Target, an archaeal UPF0113 domain-containing protein (possibly a single domain of it): MTPSWFKSLKRWVENLNSEYEDEIMKFMKWCLDSEILIKKENLILLLTSRSSFLNRSVFSGIPLGEIGSRERFIPHPEISSVIGPFLKKAYSSEKGAVLFTYGRDLFIESVLGYSEMPRDEECLLICDAYGRDFGIGRYKRGERIIVNLLDRGLYLRKGY

Starting design, a 63-residue minibinder: SEEEIEEAKSLIEEFGKNVNTETQQELVDQYKVVAEEIAKNKSEEDEEILKILIKLVKRRLKQ

Modelled complex:
């Protein structure tokens, strides 16, 4: 049976509107079925250790997010490192990438290029010119912005 | 296939040689967990995941 928390993660992934959603979901579902993707309390973890895998009471993993009120999936910044390889990338100027980490939207004028042409409303990995991960944003062609959905600066603002 | 499993393990090892952050090391560890689980099971589902894993690691190597 599929847990309710996994359905919440699935809805969040679907909302990314990624051209590669099916690969993301296949990977995540397989990790769930293999007990590599687990929930401890409200925290959703992707395991990084055999000892956690063998000893289910001791876990080491990448926190993807947590389940909040109304069963909502709330992503943690680390999820971009896991999800990012599946996503198309927007390569930002250094200034644009830094401002993105302050919670700001990214103006299209700051984008140096894309790994692939994004569809309208598709979520992208936001990178600098060197491919460093700054977070996830939604491409809005008509508004000429990439809306900030999740940024790596969240650690500083939220005390993660 | 066993050949693809060995390819995945080799690519993960190569990625691991180039890590320089804790986040990158966590990803190496995560990919190893996936590869080891696939090696225990030889289902058709696992073959699809193995192809995804290889793609993910190759993308990491290009960064």
């Amino acid at each position: 049976m599929t847990p309710s928390w996994f359905k919440s993660l699935k809805r969040w992934v679907e909302n990314l509107n990624s051209e590669y959603e099916d690969e993301i979901m296949k990977f995540m579902k397989w990790c769930l079925d293999s007990e590599i993707l687990i929930k401890k309390e409200n925290l959703i973890l992707l395991l990084t250790s055999r000892s956690s895998f063998l000893n289910r009471s001791v876990f080491s993993g990448i926190p993807l997010g947590e389940i909040g009120s109304r069963e909502r999936f709330i992503p943690h910044p680390e999820i971009s490192s896991v999800i990012g390889p599946f996503l198309k990338k927007a390569y930002s100027s250094e200034k644009g990438a830094v401002l993105f980490t302050y919670g700001r939207d990214l103006f299209i004028e700051s984008v140096l290029g894309y790994s692939e042409m994004p569809r309208d409303e598709e979520c992208l990995l936001i990178c600098d010119a060197y491919g460093r991960d700054f977070g996830i944003g939604r491409y809005k062609r008509g508004e000429r912005i990439i809306v900030n959905l999740l940024d790596r600066g969240l650690y500083l603002r939220k005390g993660y | 296939s066993e050949e693809e499993i060995e390819e995945a393990k080799s690519l993960i090892e190569e990625f691991g040689k180039n890590v320089n952050t804790e986040t990158q090391q966590e990803l190496v560890d995560q990919y190893k967990v996936v590869a080891e689980e696939i090696a225990k099971n030889k289902s058709e589902e696992d073959e699809e995941i193995l192809k995804i894993l290889i793609k993910l690691v190759k993308r990491r190597l290009k960064q």

The site centers on the target's helical residues Phe27, Trp30, Pro85 and Phe86, with Leu46 and Ile62 on neighboring strands and Glu23 and Lys26 supplying charge. The binder meets it with its second and third helices. All structures and outcomes here are model predictions, and real binding may differ.

The first mutant carries D29A and Q30L. The binder's Asp29 rests on target Thr48, and its Gln30 on target Leu46 and Ile62. Computed binding goes up, making this the running best. Both new side chains keep the same partners. Leucine probably suits two aliphatic neighbors better than an amide does, though Ala29 may share the credit.

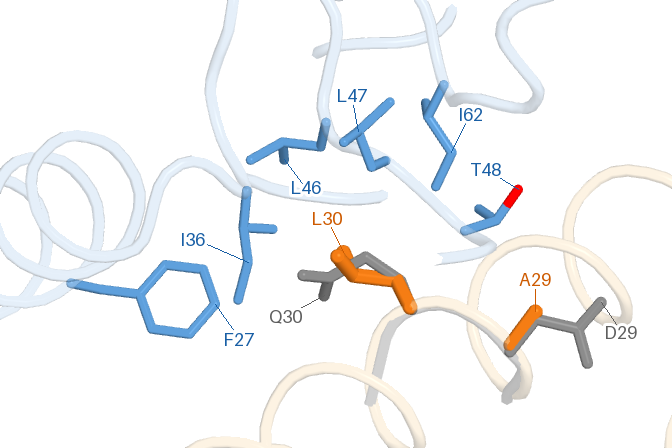
Q30L and D29A near target Leu46, Thr48 and Ile62, with old side chains gray, new ones orange and target residues blue. The close-ups each come from a single predicted structure, whose polar contacts are dashed; the text follows the consensus of the predictions, so the two can differ.

With those substitutions carried forward, L27R, L30Y, V33I and L56I change residues that touch, respectively, the target's Ser81 and Val82, Leu46 and Ile62, Ile36 and Thr48, and Pro85 and Phe86. Computed binding falls sharply. The binder's Tyr30 and Ile33 gain neighbors, but its Arg27 loses target Val82 and lies near target Arg152, so charge repulsion may contribute.

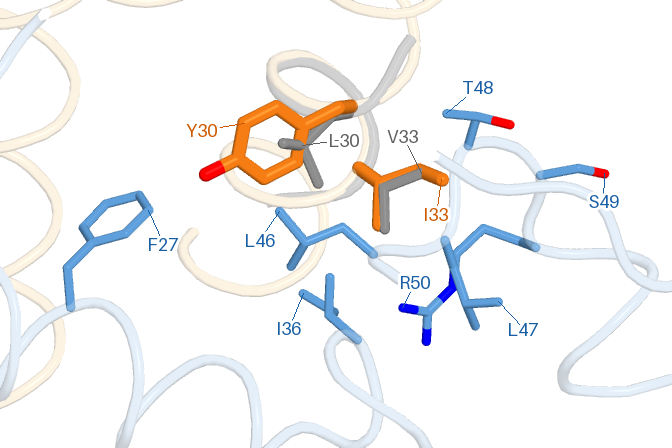
L30Y and V33I beside target Phe27, Ile36, Leu46 and Thr48.

Next come E22I, L30Y, V33E and V34N. Binder Glu22 has no steady partner, while Leu30, Val33 and Val34 cover the target's surface from Ile62 across Ile36 to Phe27 and Trp30. Computed binding goes far down, and no reliable pose emerges. Polar groups replacing the valines would plausibly be costly to bury.

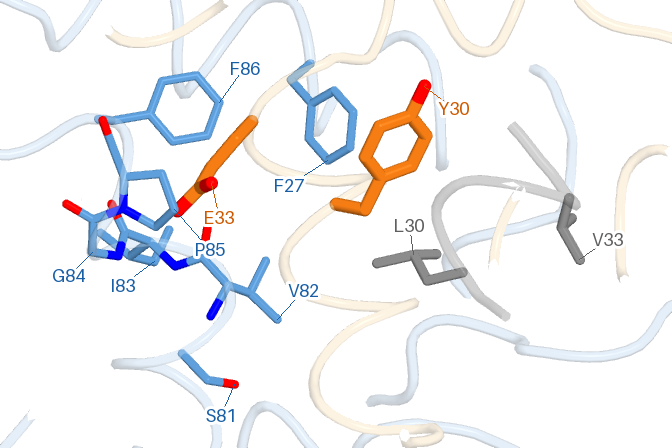
L30Y and V33E laid onto the earlier pose, with target Phe27, Val82 and Phe86.

E37D and L56E alter both helices. The binder's Glu37 lies against target Trp30, Ser34 and Ile36 and pairs with Arg50, while its Leu56 covers target Pro85 and Phe86. The drop in computed binding is large, and the binder's placement becomes uncertain. Aspartate may be too short, and glutamate brings charge to a nonpolar patch.

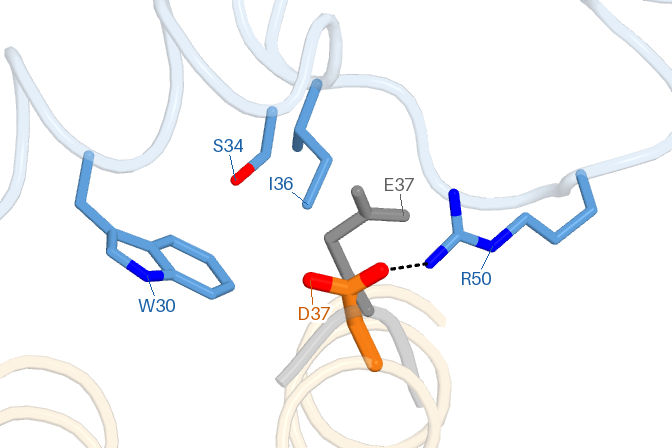
E37D with target Trp30, Ser34, Ile36 and Arg50.

Another mutant combines Y31A, I52L, K55Q and R60Y. Binder Tyr31 grazes target Pro85, Ile52 touches target Glu23 and Phe86, Lys55 pairs with that glutamate, and Arg60 rests on Pro85 while hydrogen bonding to the target's Ser81 backbone. Computed binding goes down steeply, leaving no trustworthy pose. Removing the salt bridge is one possible cause.

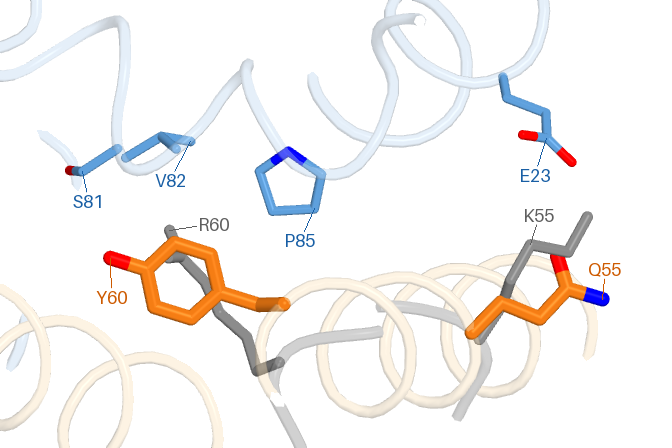
R60Y and K55Q laid onto the earlier pose, near target Glu23, Ser81 and Pro85.

L30I, E45R, L56F and R59Q follow. Besides the two leucines on their nonpolar patches, these replace binder Glu45, on target Trp30 near Asp33, and binder Arg59, hydrogen bonded to the target's Pro85 backbone. Computed binding ends up much lower. Binder Arg45 pairs with Asp33 but approaches target Lys29, Ile30 keeps its partners, and Phe56 also reaches target Tyr20 and Glu23. Gln59 loses the hydrogen bond, binder Lys55 its salt bridge, and binder Leu27 its packing. These losses may outweigh the gains.

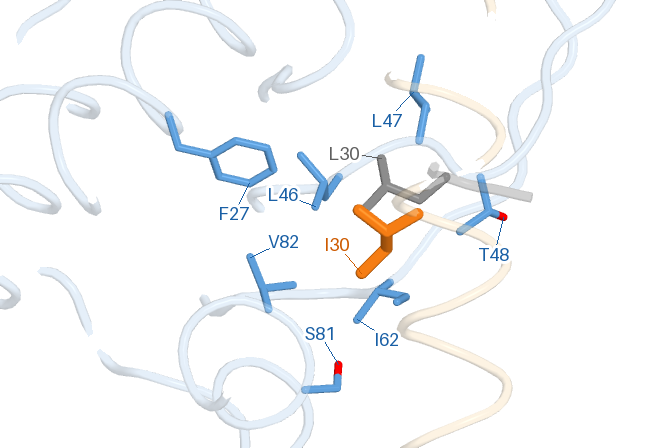
L30I among target Phe27, Leu46 and Ile62.

L27Y and A29I enlarge binder residues that sit on the target's Ser81 and Val82, and on its Thr48. Computed binding goes down by a wide margin. Both keep their partners, and the tyrosine adds target Ile62 and a hydrogen bond to the Glu78 backbone. The contacts do not explain the loss.

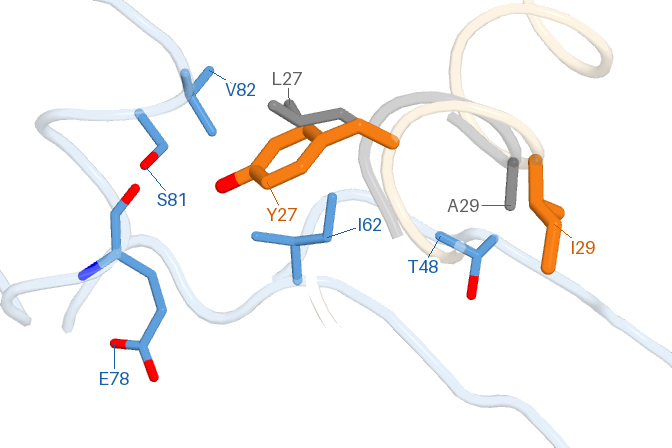
L27Y and A29I with target Thr48, Ile62, Glu78, Ser81 and Val82.

In the mutant with E22R, E26L, L27F and I49K, the replaced residues are the binder's free Glu22, its Glu26 on target Ile62, its Leu27 on target Ser81 and Val82, and its Ile49 against target Lys26, Phe27 and Trp30. Computed binding plunges, with no dependable arrangement of the chains. A lysine between aromatic rings and another positive charge is a likely burden.

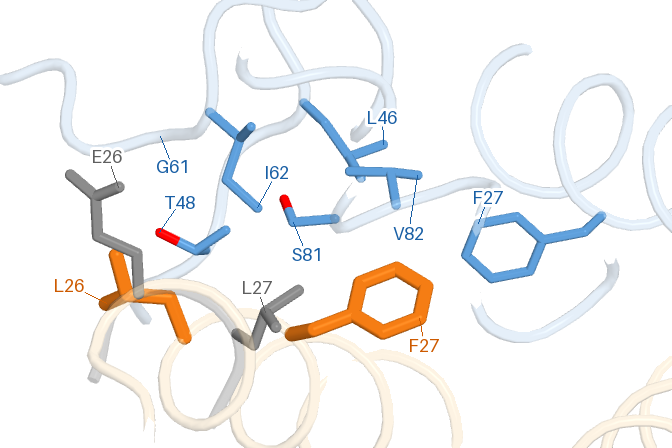
E26L and L27F near target Ile62, Ser81 and Val82.

E26S and L30E change binder residues that both touch target Ile62, with Leu30 also on target Leu46. Computed binding goes far down, and the model cannot settle on a pose. A carboxylate against these aliphatic side chains is the likelier problem, although serine also offers less surface.

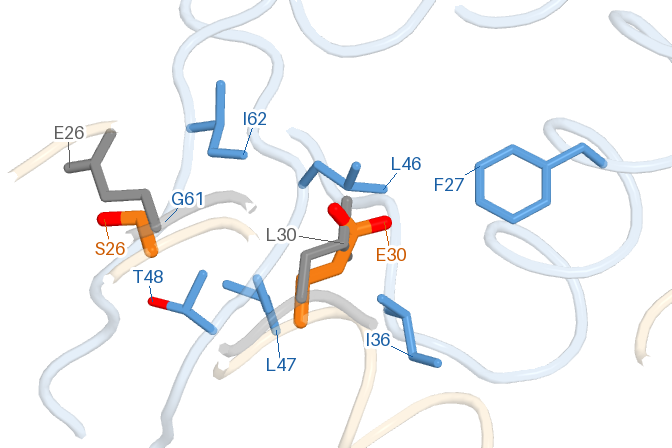
L30E and E26S facing target Leu46, Gly61 and Ile62.

E37Y, E45W, I49Y and K55R replace the binder's Glu37, Glu45 and Ile49, all bordering target Trp30, and its Lys55, paired with target Glu23. Computed binding suffers a large fall, and the pose is unresolved. The added rings may crowd the tryptophan, and tyrosine cannot keep the salt bridge to target Arg50.

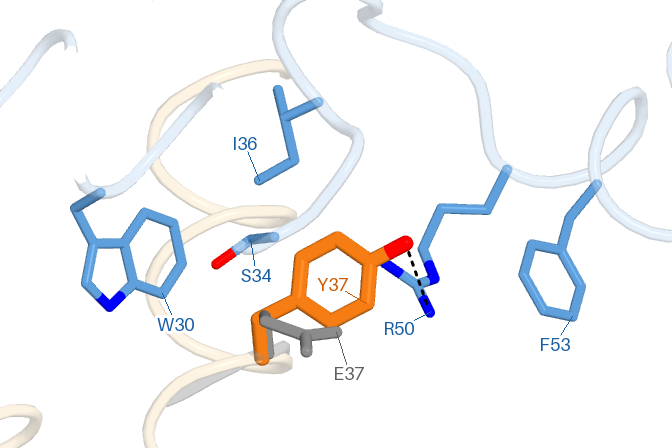
E37Y beside target Trp30, Ile36 and Arg50.

The next set is L30F, V34Y, E37F and R59E. The old side chains contact the target at Leu46 and Ile62, at Phe27 and Trp30, from Trp30 to Arg50, and at Pro85. Down goes computed binding, by a long way, without a credible pose. The rings may be too bulky, and glutamate cannot donate arginine's hydrogen bond.

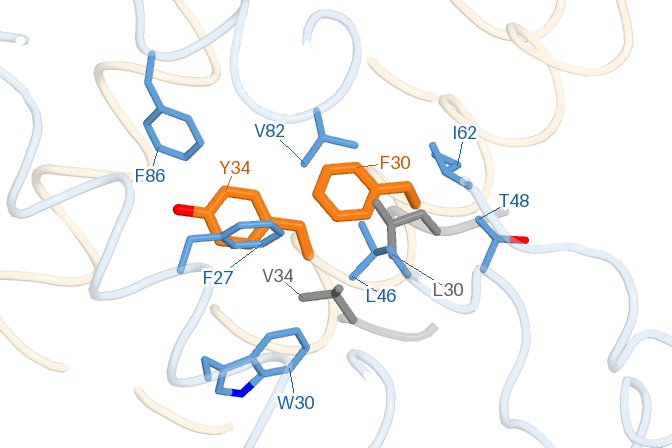
L30F and V34Y with target Phe27, Trp30, Leu46 and Ile62.

E26W, V33I, I38V and E45D involve binder Glu26 on target Ile62, Val33 on target Ile36 and Thr48, and Ile38 and Glu45 on target Trp30. Computed binding goes down. The first three positions keep their partners, and Ile33 adds target Ser49, but Asp45 has no steady contact. Thinner coverage of Trp30 could be responsible.

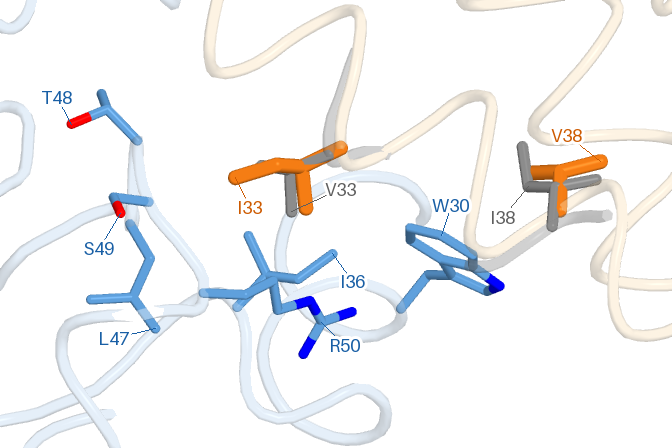
V33I and I38V near target Trp30, Ile36, Thr48 and Ser49.

I5A, E26Q, R59K and R60I come together next. Binder Ile5 has no steady target contact, Glu26 touches target Ile62, and the arginines rest on target Pro85, hydrogen bonding to its backbone and that of Ser81. Computed binding goes up, and this mutant becomes the running best. Binder Ala5 stays clear, Gln26 retains Ile62, Lys59 keeps the bond to Pro85, and Ile60 lies on its ring without the bond to Ser81. Elsewhere, binder Val33 gains target Arg50, Lys55 packs against target Glu23, and Leu27 leaves Ser81. Shedding charge beside nonpolar surfaces may help, but no substitution is isolated.

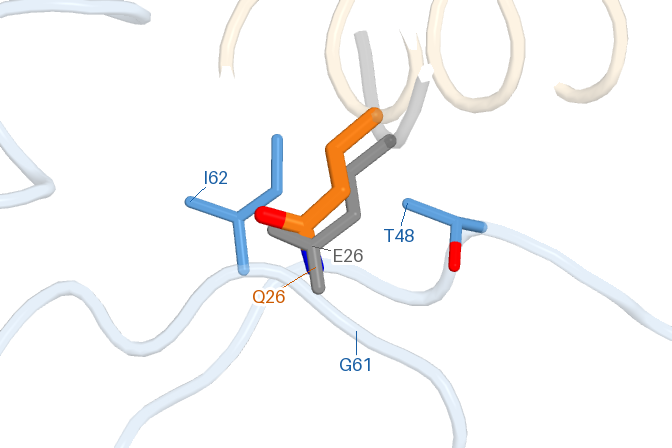
E26Q with target Thr48, Gly61 and Ile62.

On that background, Q26L, A29V, E37A and L56F replace residues touching the target's Ile62, its Thr48, its Trp30, Ser34 and Ile36, and its Pro85 and Phe86. Computed binding declines heavily. The pose shifts: binder Val29 and Ala37 lack steady partners, Phe56 trades Pro85 for target Tyr20 and Glu23, and Leu26 occupies target Leu46 and Ile62, which Leu30 leaves. Binder Thr23 also loses a hydrogen bond to target Arg152. Losing Glu37's packing while enlarging position 56 may tip the helices.

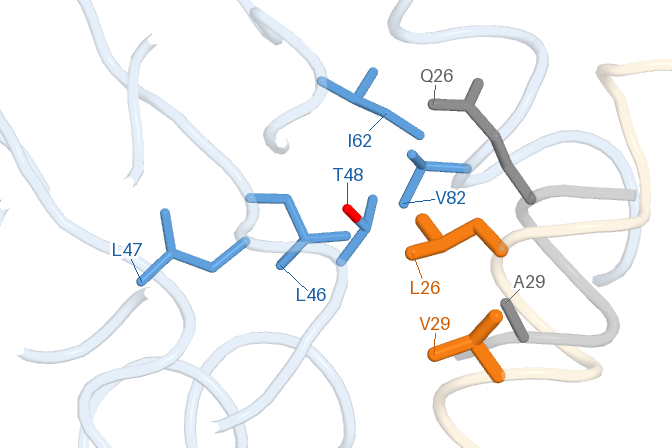
Q26L and A29V near target Leu46, Thr48 and Ile62, with the old binder laid onto the new pose.

V34T, E37S, I52Y and K55V change binder Val34 and Glu37, both on target Trp30, and Ile52 and Lys55, both on target Glu23, with Ile52 also on Phe86. Computed binding is far lower and the docking unclear. Reduced nonpolar cover for the tryptophan and a missing salt bridge could both matter.

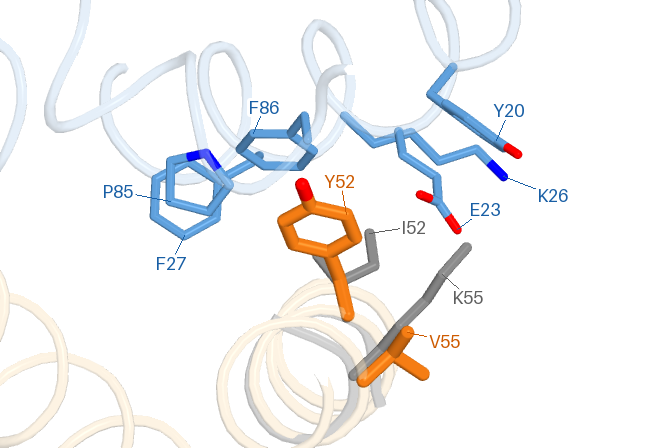
I52Y and K55V laid onto the earlier pose, with target Glu23, Phe27 and Phe86.

Q26Y, Y31V, V33W and L56I replace binder Gln26 on target Ile62, Tyr31 at the fringe of target Pro85, Val33 on target Ile36, Thr48 and Arg50, and Leu56 on target Pro85 and Phe86. Computed binding goes down greatly, and no firm pose is found. Tryptophan may overfill valine's space, though the cause is unresolved.

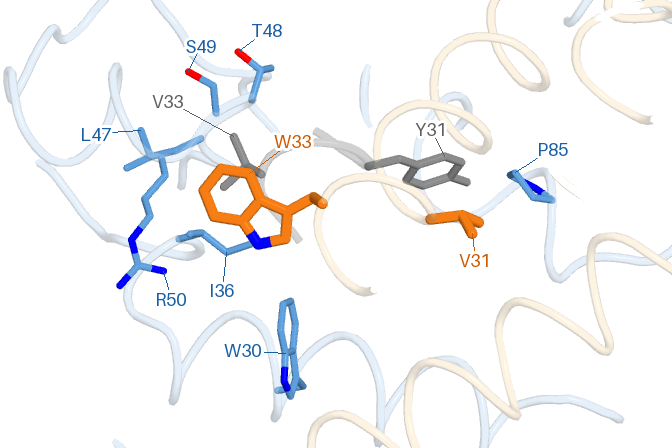
V33W and Y31V with target Ile36, Thr48, Arg50 and Pro85.

The best design overall carries I5A, E26Q, D29A, Q30L, R59K and R60I, with a confidently modelled interface and computed binding far above the start: SEEEAEEAKSLIEEFGKNVNTETQQQLVALYKVVAEEIAKNKSEEDEEILKILIKLVKKILKQ

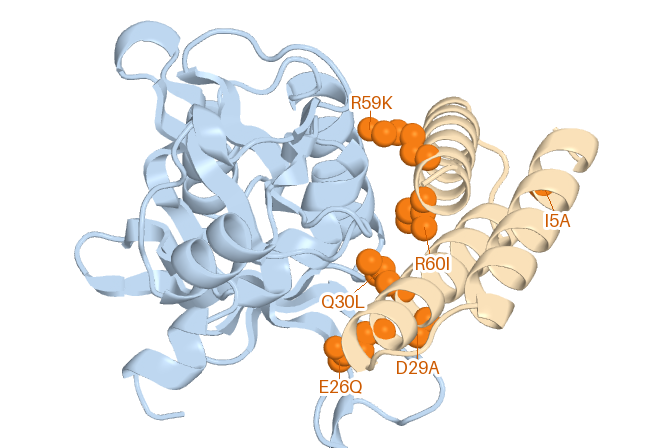
The final complex, with the target pale blue, the binder pale orange and side chains that differ from the start as orange spheres.

The predictions favor moderately sized aliphatic side chains at the heart of this interface: binder Leu30 on target Leu46 and Ile62, Leu27 on Val82, Val33 on Ile36, Val34, Ile38 and Ile49 around Trp30, and Ile52, Leu56 and Ile60 along Pro85 and Phe86. At the margin they favor uncharged residues, with binder Gln26 on target Ile62 and Ala29 on target Thr48.

Polar side chains with enough reach complete the modelled fit. Binder Glu37 lies along target Trp30, Asp46 hydrogen bonds to it, Glu48 pairs with target Lys26, Lys55 with target Glu23, and Lys59 donates to the target's Pro85 backbone. Every mutant that replaces binder Glu37 or Leu56 fares much worse, though always with other substitutions present, so these are leanings rather than isolated effects. The predictions argue against charges on the nonpolar patches, new aromatic bulk at binder positions 27, 30, 33, 34, 49 and 56, and treating additional contacts as evidence of a better design.